Scientist: The binder covers a largely helical surface of a MarR family winged helix-turn-helix regulator from Actinomycetes, where nonpolar patches lie among charged side chains.

The target is MSPEPAVAAPGVTSTLALIHHLSRLGQRSAESAGVPSRLRPRQFVALTLLREQGNVAQQTLAEALRLDPSNLVGLLNELESGGLVVRRRDPNDRRRHIVELADDGRRALEDAERELRCVEDGMLRTLAPDERATLHDLLRRAVGDQLPSCTEAVSPPDAC

The starting minibinder, with 63 residues, is SVSPESFYGIAMVAYLYLPDQYELAKNGDPKAKYTEEEVERMLDELIRAVKDGDVEMLIKLVF

Co-folded model of the target and the binder:
């Protein structure tokens, strides 16, 4: 039986190759969990804000989501038709509506959050919780301020 | 502001959403909403928003 080449031996693989491989594993895990198909990104964010803020005026939600009124109505129609939110009249102004997270909406959000955690848990299952925290801190420090930005460019004082 | 779990969820959704948009742009898919360069800039903004705890920027990147 021939020995394995030293290049293929464990422990000599570059950190870059390992990071790239983990990224691919995360994407496959997300696809297997069905995360992108259960709640669309905008639906997920809207339900999250409703859980955090509680019952909110429809206009307040539009402002928090950066949506104009017609796009918000479309999003709310989708959510309400799925039973995920309920709209009620404002008790202080019957011409206005209050948006509430329905019980099914809360459950759908919790399911989606669990599926998102499963993505990372699946890809990092060989690491203990403290090792995952260490990995996170190391990655965050490595990313640091290596982002390109207007403030790093050699440009006029009022640029960017 | 939002709870740490809510912040994590919004950030994860953005990280899964933006690479999909990058692939659509790269492949010339008519469903692409952004160019490759725009998505790269948005990913940089996402990392900064996560580092700074900036939930408003995270929401802006999804919408």
């Amino acid at each position: 039986m021939s020995p394995e080449p030293a290049v293929a031996a464990p422990g000599v693989t570059s950190t870059l190759a390992l990071i790239h491989h983990l990224s691919r594993l995360g994407q496959r895990s997300a696809e297997s969990a069905g995360v992108p198909s259960r709640l669309r990104p905008r639906q997920f964010v809207a339900l999250t804000l409703l859980r955090e803020q509680g019952n909110v005026a429809q206009q307040t939600l539009a402002e928090a989501l950066r949506l104009d009124p017609s796009n918000l109505v479309g999003l709310l129609n989708e959510l309400e038709s799925g039973g995920l939110v309920v709209r009620r009249r404002d008790p202080n102004d019957r011409r206005r509506h209050i948006v509430e997270l329905a019980d099914d909406g809360r459950r759908a959000l919790e399911d989606a959050e669990r599926e998102l955690r499963c993505v990372e848990d699946g890809m990092l299952r060989t690491l203990a919780p403290d090792e995952r925290a260490t990995l996170h801190d190391l990655l965050r420090r490595a990313v640091g301020d290596q982002l390109p930005s207007c403030t790093e460019a050699v440009s006029p004082p009022d640029a960017c | 502001s939002v709870s740490p779990e809510s912040f994590y969820g919004i950030a994860m959704v953005a990280y899964l959403y933006l690479p999909d948009q990058y692939e659509l742009a790269k492949n010339g898919d008519p469903k692409a909403k952004y160019t490759e360069e725009e998505v790269e800039r948005m990913l940089d903004e996402l990392i900064r928003a996560v580092k700074d705890g900036d939930v408003e920027m995270l929401i802006k990147l999804v919408f």

Colleague: Every effect here comes from comparing predicted complexes, so structures and outcomes alike are computed rather than measured. Each mutant is compared with the baseline, the best design so far.

Scientist: After I47->A + F63->L, does binding go down?

Colleague: No, predicted binding stays level. In the binder's second helix, A47 hardly reaches target L147. The terminal L63 still rests against target R42 and L65, but loses V45, L67 and a backbone hydrogen bond to R42. Smaller side chains seem tolerable here.

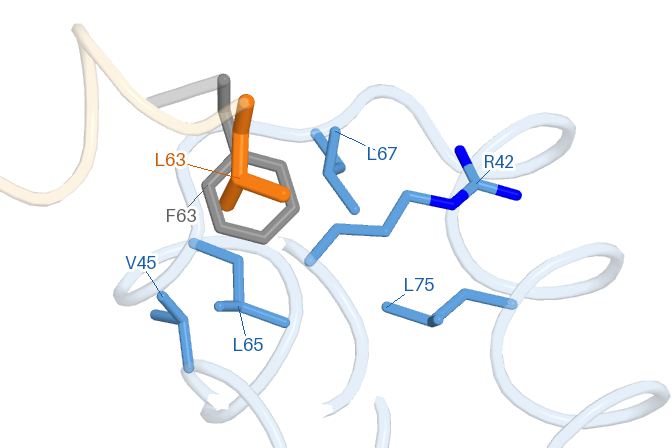
F63->L beside target R42, V45, L65 and L67, with the old side chain gray, the new orange and the target blue. These views use one predicted model apiece and draw its polar contacts as dashes; the text counts only contacts that most of the models share.

Scientist: If the binder carried Y17->M + F63->W, would binding get stronger?

Colleague: No, it is expected to stay about the same. Binder M17 lies against target P41, as the tyrosine does. W63 keeps phenylalanine's contacts and reaches target L75, without an evident net benefit.

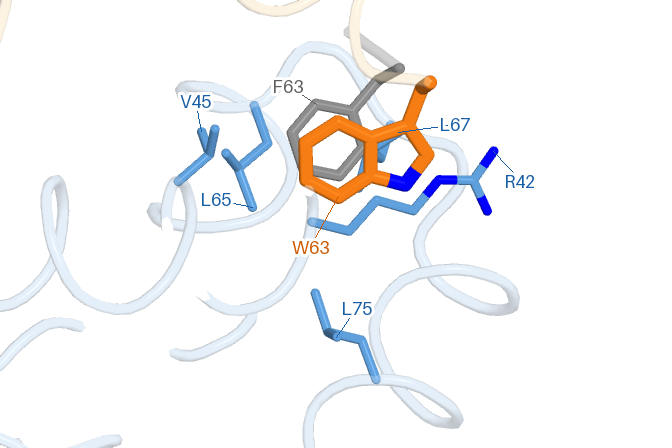
F63->W among target R42, V45, L65, L67 and L75.

Scientist: After Y8->M + E56->W, does it bind more or less avidly?

Colleague: Far less avidly, the prediction suggests. In the binder's first helix, M8 cannot make tyrosine's hydrogen bond to target E120. In the third, W56 trades a salt bridge with target R66 for contact with A64. Neither change can be singled out as the cause.

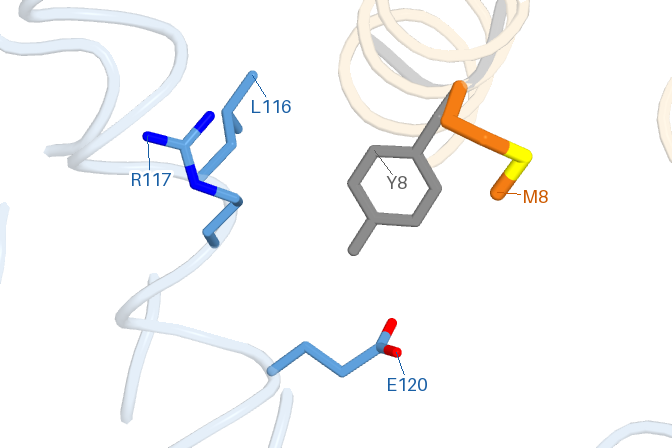
Y8->M near target L116, R117 and E120.

Scientist: Does binding drop after V13->M + V62->R?

Colleague: Yes, predicted binding drops sharply, and the binder has no reliable placement. Originally, binder V13 sits against target P41 and F44, and V62 against P41, R42 and V45. Longer side chains may crowd this patch, and arginine could repel R42.

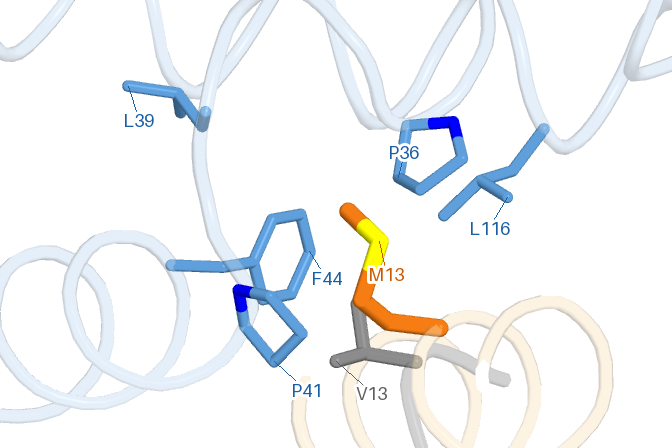
V13->M near target P41, F44 and L116.

Scientist: Would I10->V + K51->R strengthen binding?

Colleague: No, modelled binding is much the same. Binder V10, though shorter, still meets target V45 and T48. Binder R51 lies against target L147 in place of lysine's salt bridge to D145, suggesting that bridge is dispensable.

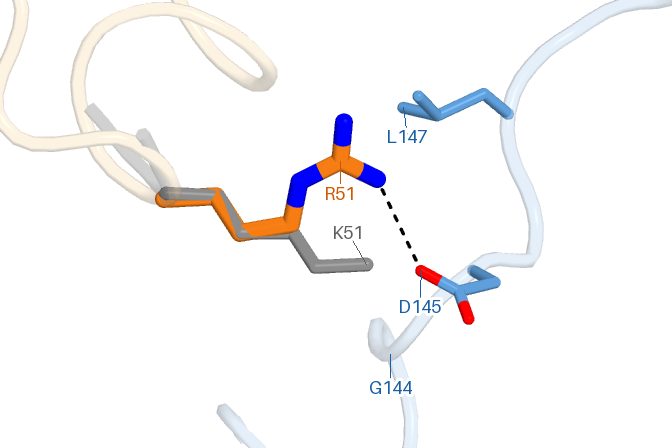
K51->R beside target G144, D145 and L147.

Scientist: With L16->W + I59->M, is binding tighter or looser?

Colleague: Much looser, by prediction, with no trustworthy bound arrangement. In the baseline, binder L16 touches target A30, while I59 nestles among V45, L49 and L65. A bulky ring or an unbranched chain may fit poorly, though the effects are inseparable.

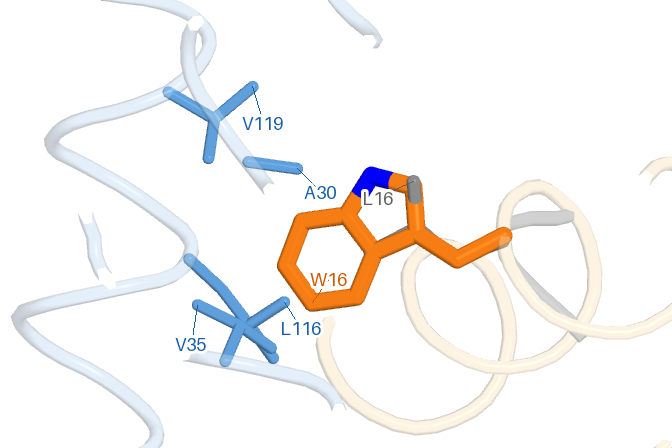
L16->W, overlaid on the earlier design's pose, near target A30, V35, L116 and V119.

Scientist: After E5->R + K51->L, does binding go down?

Colleague: No, predicted binding goes up, making this the baseline. Binder E5 only grazes target E113, whereas R5 forms a salt bridge with it, despite the target's positive R51 and R117 nearby. Binder L51 gives up the bridge to target D145, settles against R140, V143 and L147, and makes a backbone hydrogen bond to R140. Better charge pairing, nonpolar contact or both could help.

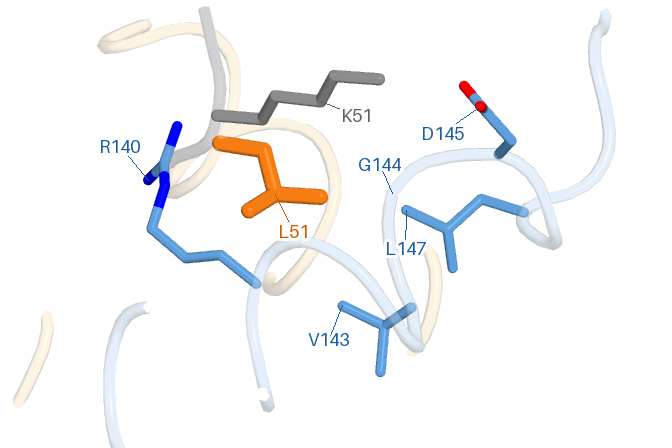
K51->L among target R140, V143, D145 and L147.

Scientist: If it also carried P19->N + E45->L, would binding get stronger?

Colleague: Yes, it is predicted to, and this becomes the baseline. Binder N19 merely brushes target Q27, and position 45 has no lasting target contact before or after. The binder shifts, and its D44 meets target P148. The effect may be indirect, perhaps through replacing a helical proline, but the contacts don't settle it.

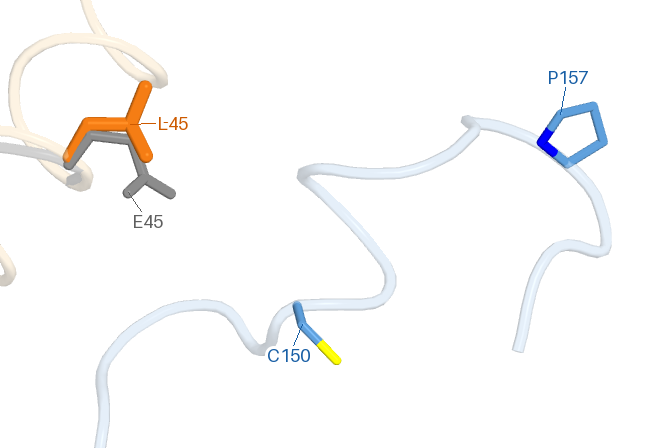
E45->L with target C150 and P157.

Scientist: After Y8->R + A11->S, does it bind more or less avidly?

Colleague: Apparently neither; predicted binding looks unchanged. Binder R8 replaces tyrosine's hydrogen bond and packing with a salt bridge to the same target residue, E120, plausibly an even exchange. Position 11 makes no sustained target contact either way.

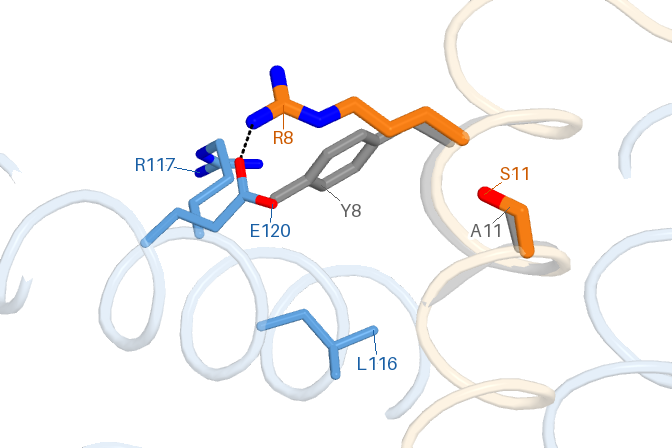
Y8->R + A11->S near target L116, R117 and E120.

Scientist: Does Y8->R + E56->S weaken binding?

Colleague: No, computed binding holds level. Here binder R8 has no stable partner, and S56 scarcely touches target R66. Both polar links fade, so their loss alone seems insufficient to explain the drop with Y8->M + E56->W.

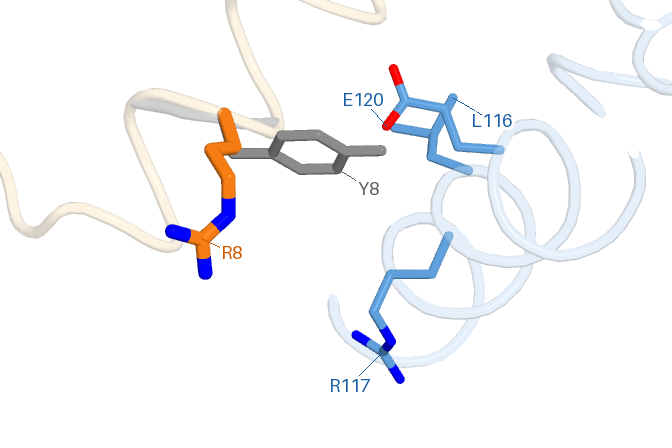
Y8->R with target L116, R117 and E120.

Scientist: Would Y8->R + A14->V make binding stronger?

Colleague: No, it should stay about the same in the model. Binder R8 loses tyrosine's hold on target E120, and position 14 stays out of steady contact. Binder I59 and V62 also slip off target V45, without apparent cost.

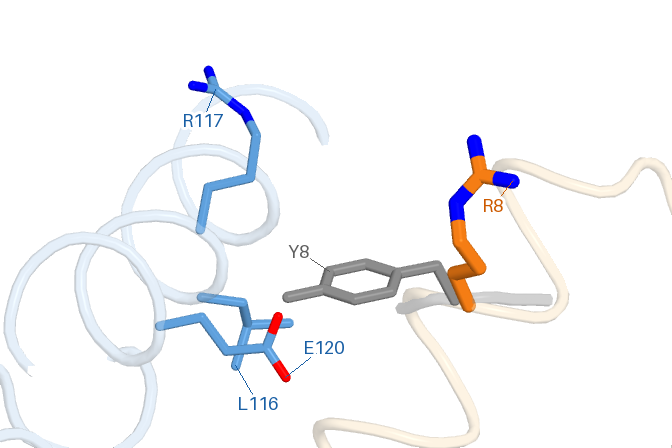
Y8->R alongside target L116, R117 and E120.

Scientist: After Y8->R + E36->M, is binding more or less avid?

Colleague: Neither, according to the prediction. Binder R8 only skims target E120, so its salt bridge looks unreliable. Position 36, in the second helix, engages the target as neither glutamate nor methionine.

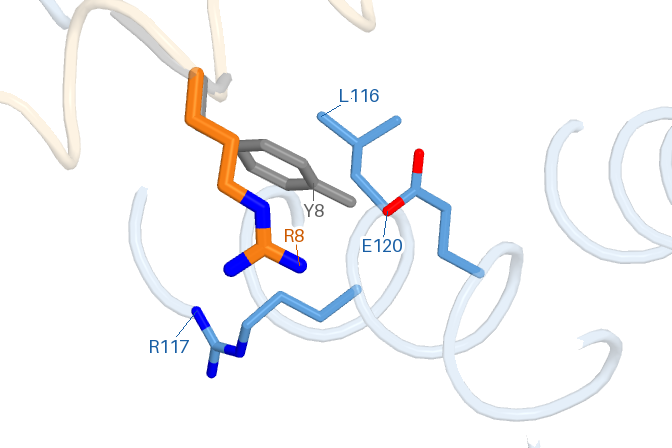
Y8->R near target L116, R117 and E120.

Scientist: After V2->K + M12->Y, does binding fall?

Colleague: Yes, predicted binding falls steeply. Binder K2 largely loses valine's contact with target E52, despite their opposite charges. Binder M12 spans target L116, V119 and E120, whereas Y12 keeps only L116. Binder Y8 also leaves target E120, and V13 leaves L116. The rigid ring may unsettle this stretch, though K2 could contribute.

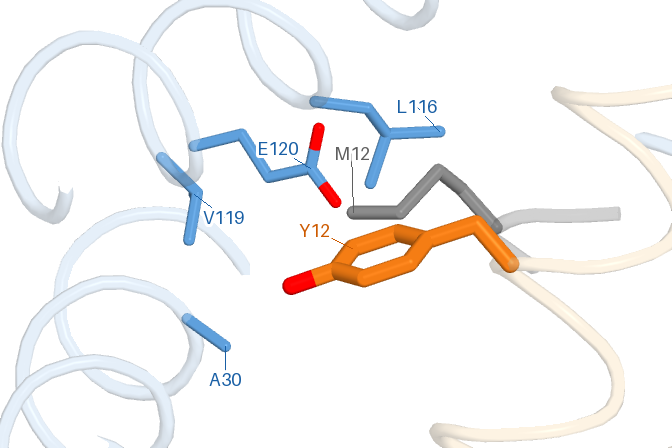
M12->Y among target A30, L116, V119 and E120.

Scientist: If the binder carried E36->M + E56->S, would binding strengthen?

Colleague: No, little change is expected. Binder M36 again has no regular target contact. S56 replaces the salt bridge to target R66 with a hydrogen bond, so a small polar residue seems sufficient.

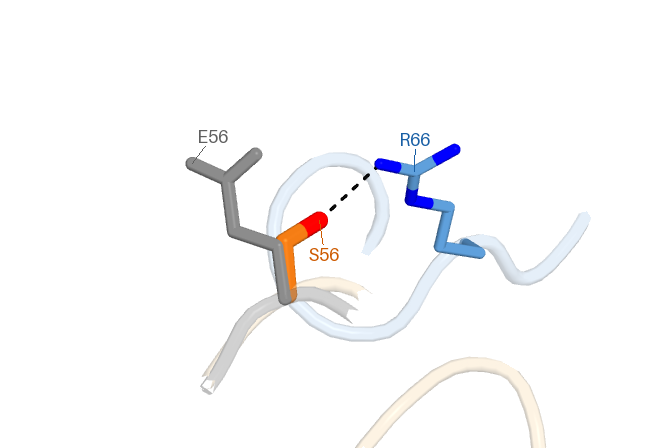
E56->S beside target R66.

Scientist: With Y8->R + L43->K, does it bind more or less avidly?

Colleague: Predicted binding looks unchanged. Binder R8 lets go of target E120, and position 43 has no persistent target contact as leucine or lysine, which may be why its new charge matters little.

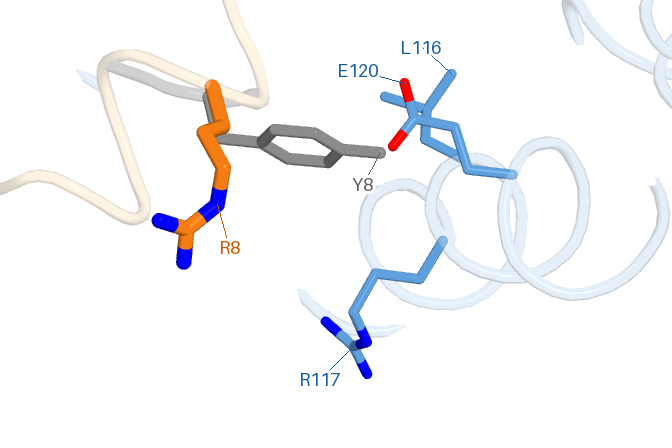
Y8->R with target L116, R117 and E120.

Scientist: After V2->L + D44->E, does binding go down?

Colleague: No, modelled binding stays level. Binder L2 still rests on target E52, and E44 on target P148. Each side chain grows slightly while keeping its chemistry and its partner.

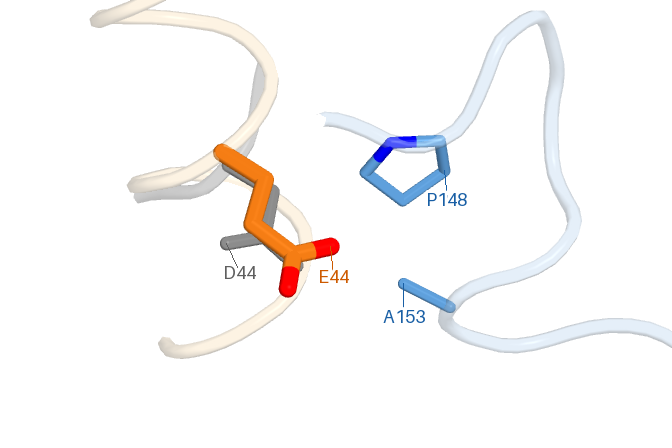
D44->E near target P148 and A153.

Scientist: Which design is best overall?

Colleague: The one carrying E5->R + K51->L and P19->N + E45->L. It has a confidently modelled interface and is predicted to bind far better than the start.

Its sequence is SVSPRSFYGIAMVAYLYLNDQYELAKNGDPKAKYTEEEVERMLDLLIRAVLDGDVEMLIKLVF

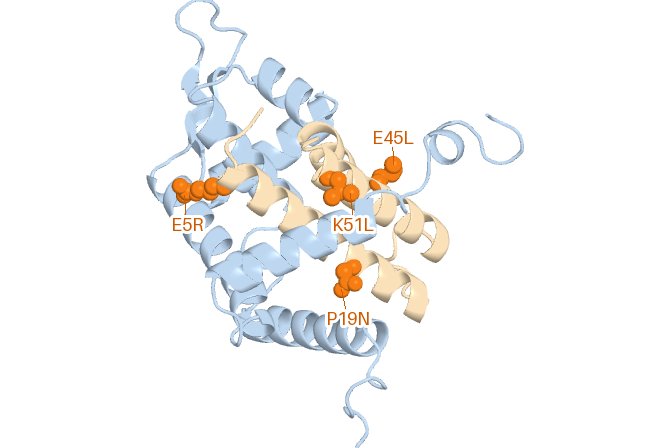
The final complex, with the target pale blue, the binder pale orange and side chains differing from the start as orange spheres.

Scientist: What does this target want from a binder?

Colleague: The predictions favor a well-fitted nonpolar core. Binder V13, Y17 and V62 surround target P41, while I59 and F63 cover the patch around V45 and L65. Flexible binder M12 suits target L116 and V119. At the edges, binder S3 and S6 hydrogen-bond to target E52.

They also favor binder arginine at 5, facing target E113, with leucine at 51, against R140, and the pairing of N19 with L45. Each gain belongs to a pair, so neither member can claim it alone.

There is latitude elsewhere in the binder: tyrosine or arginine at 8, glutamate or serine at 56, and phenylalanine, leucine or tryptophan at 63. The combinations to avoid are Y8->M + E56->W, V13->M + V62->R, L16->W + I59->M and V2->K + M12->Y. Each puts a longer or bulkier side chain at an existing contact, so the predictions favor preserving the fit there over adding size.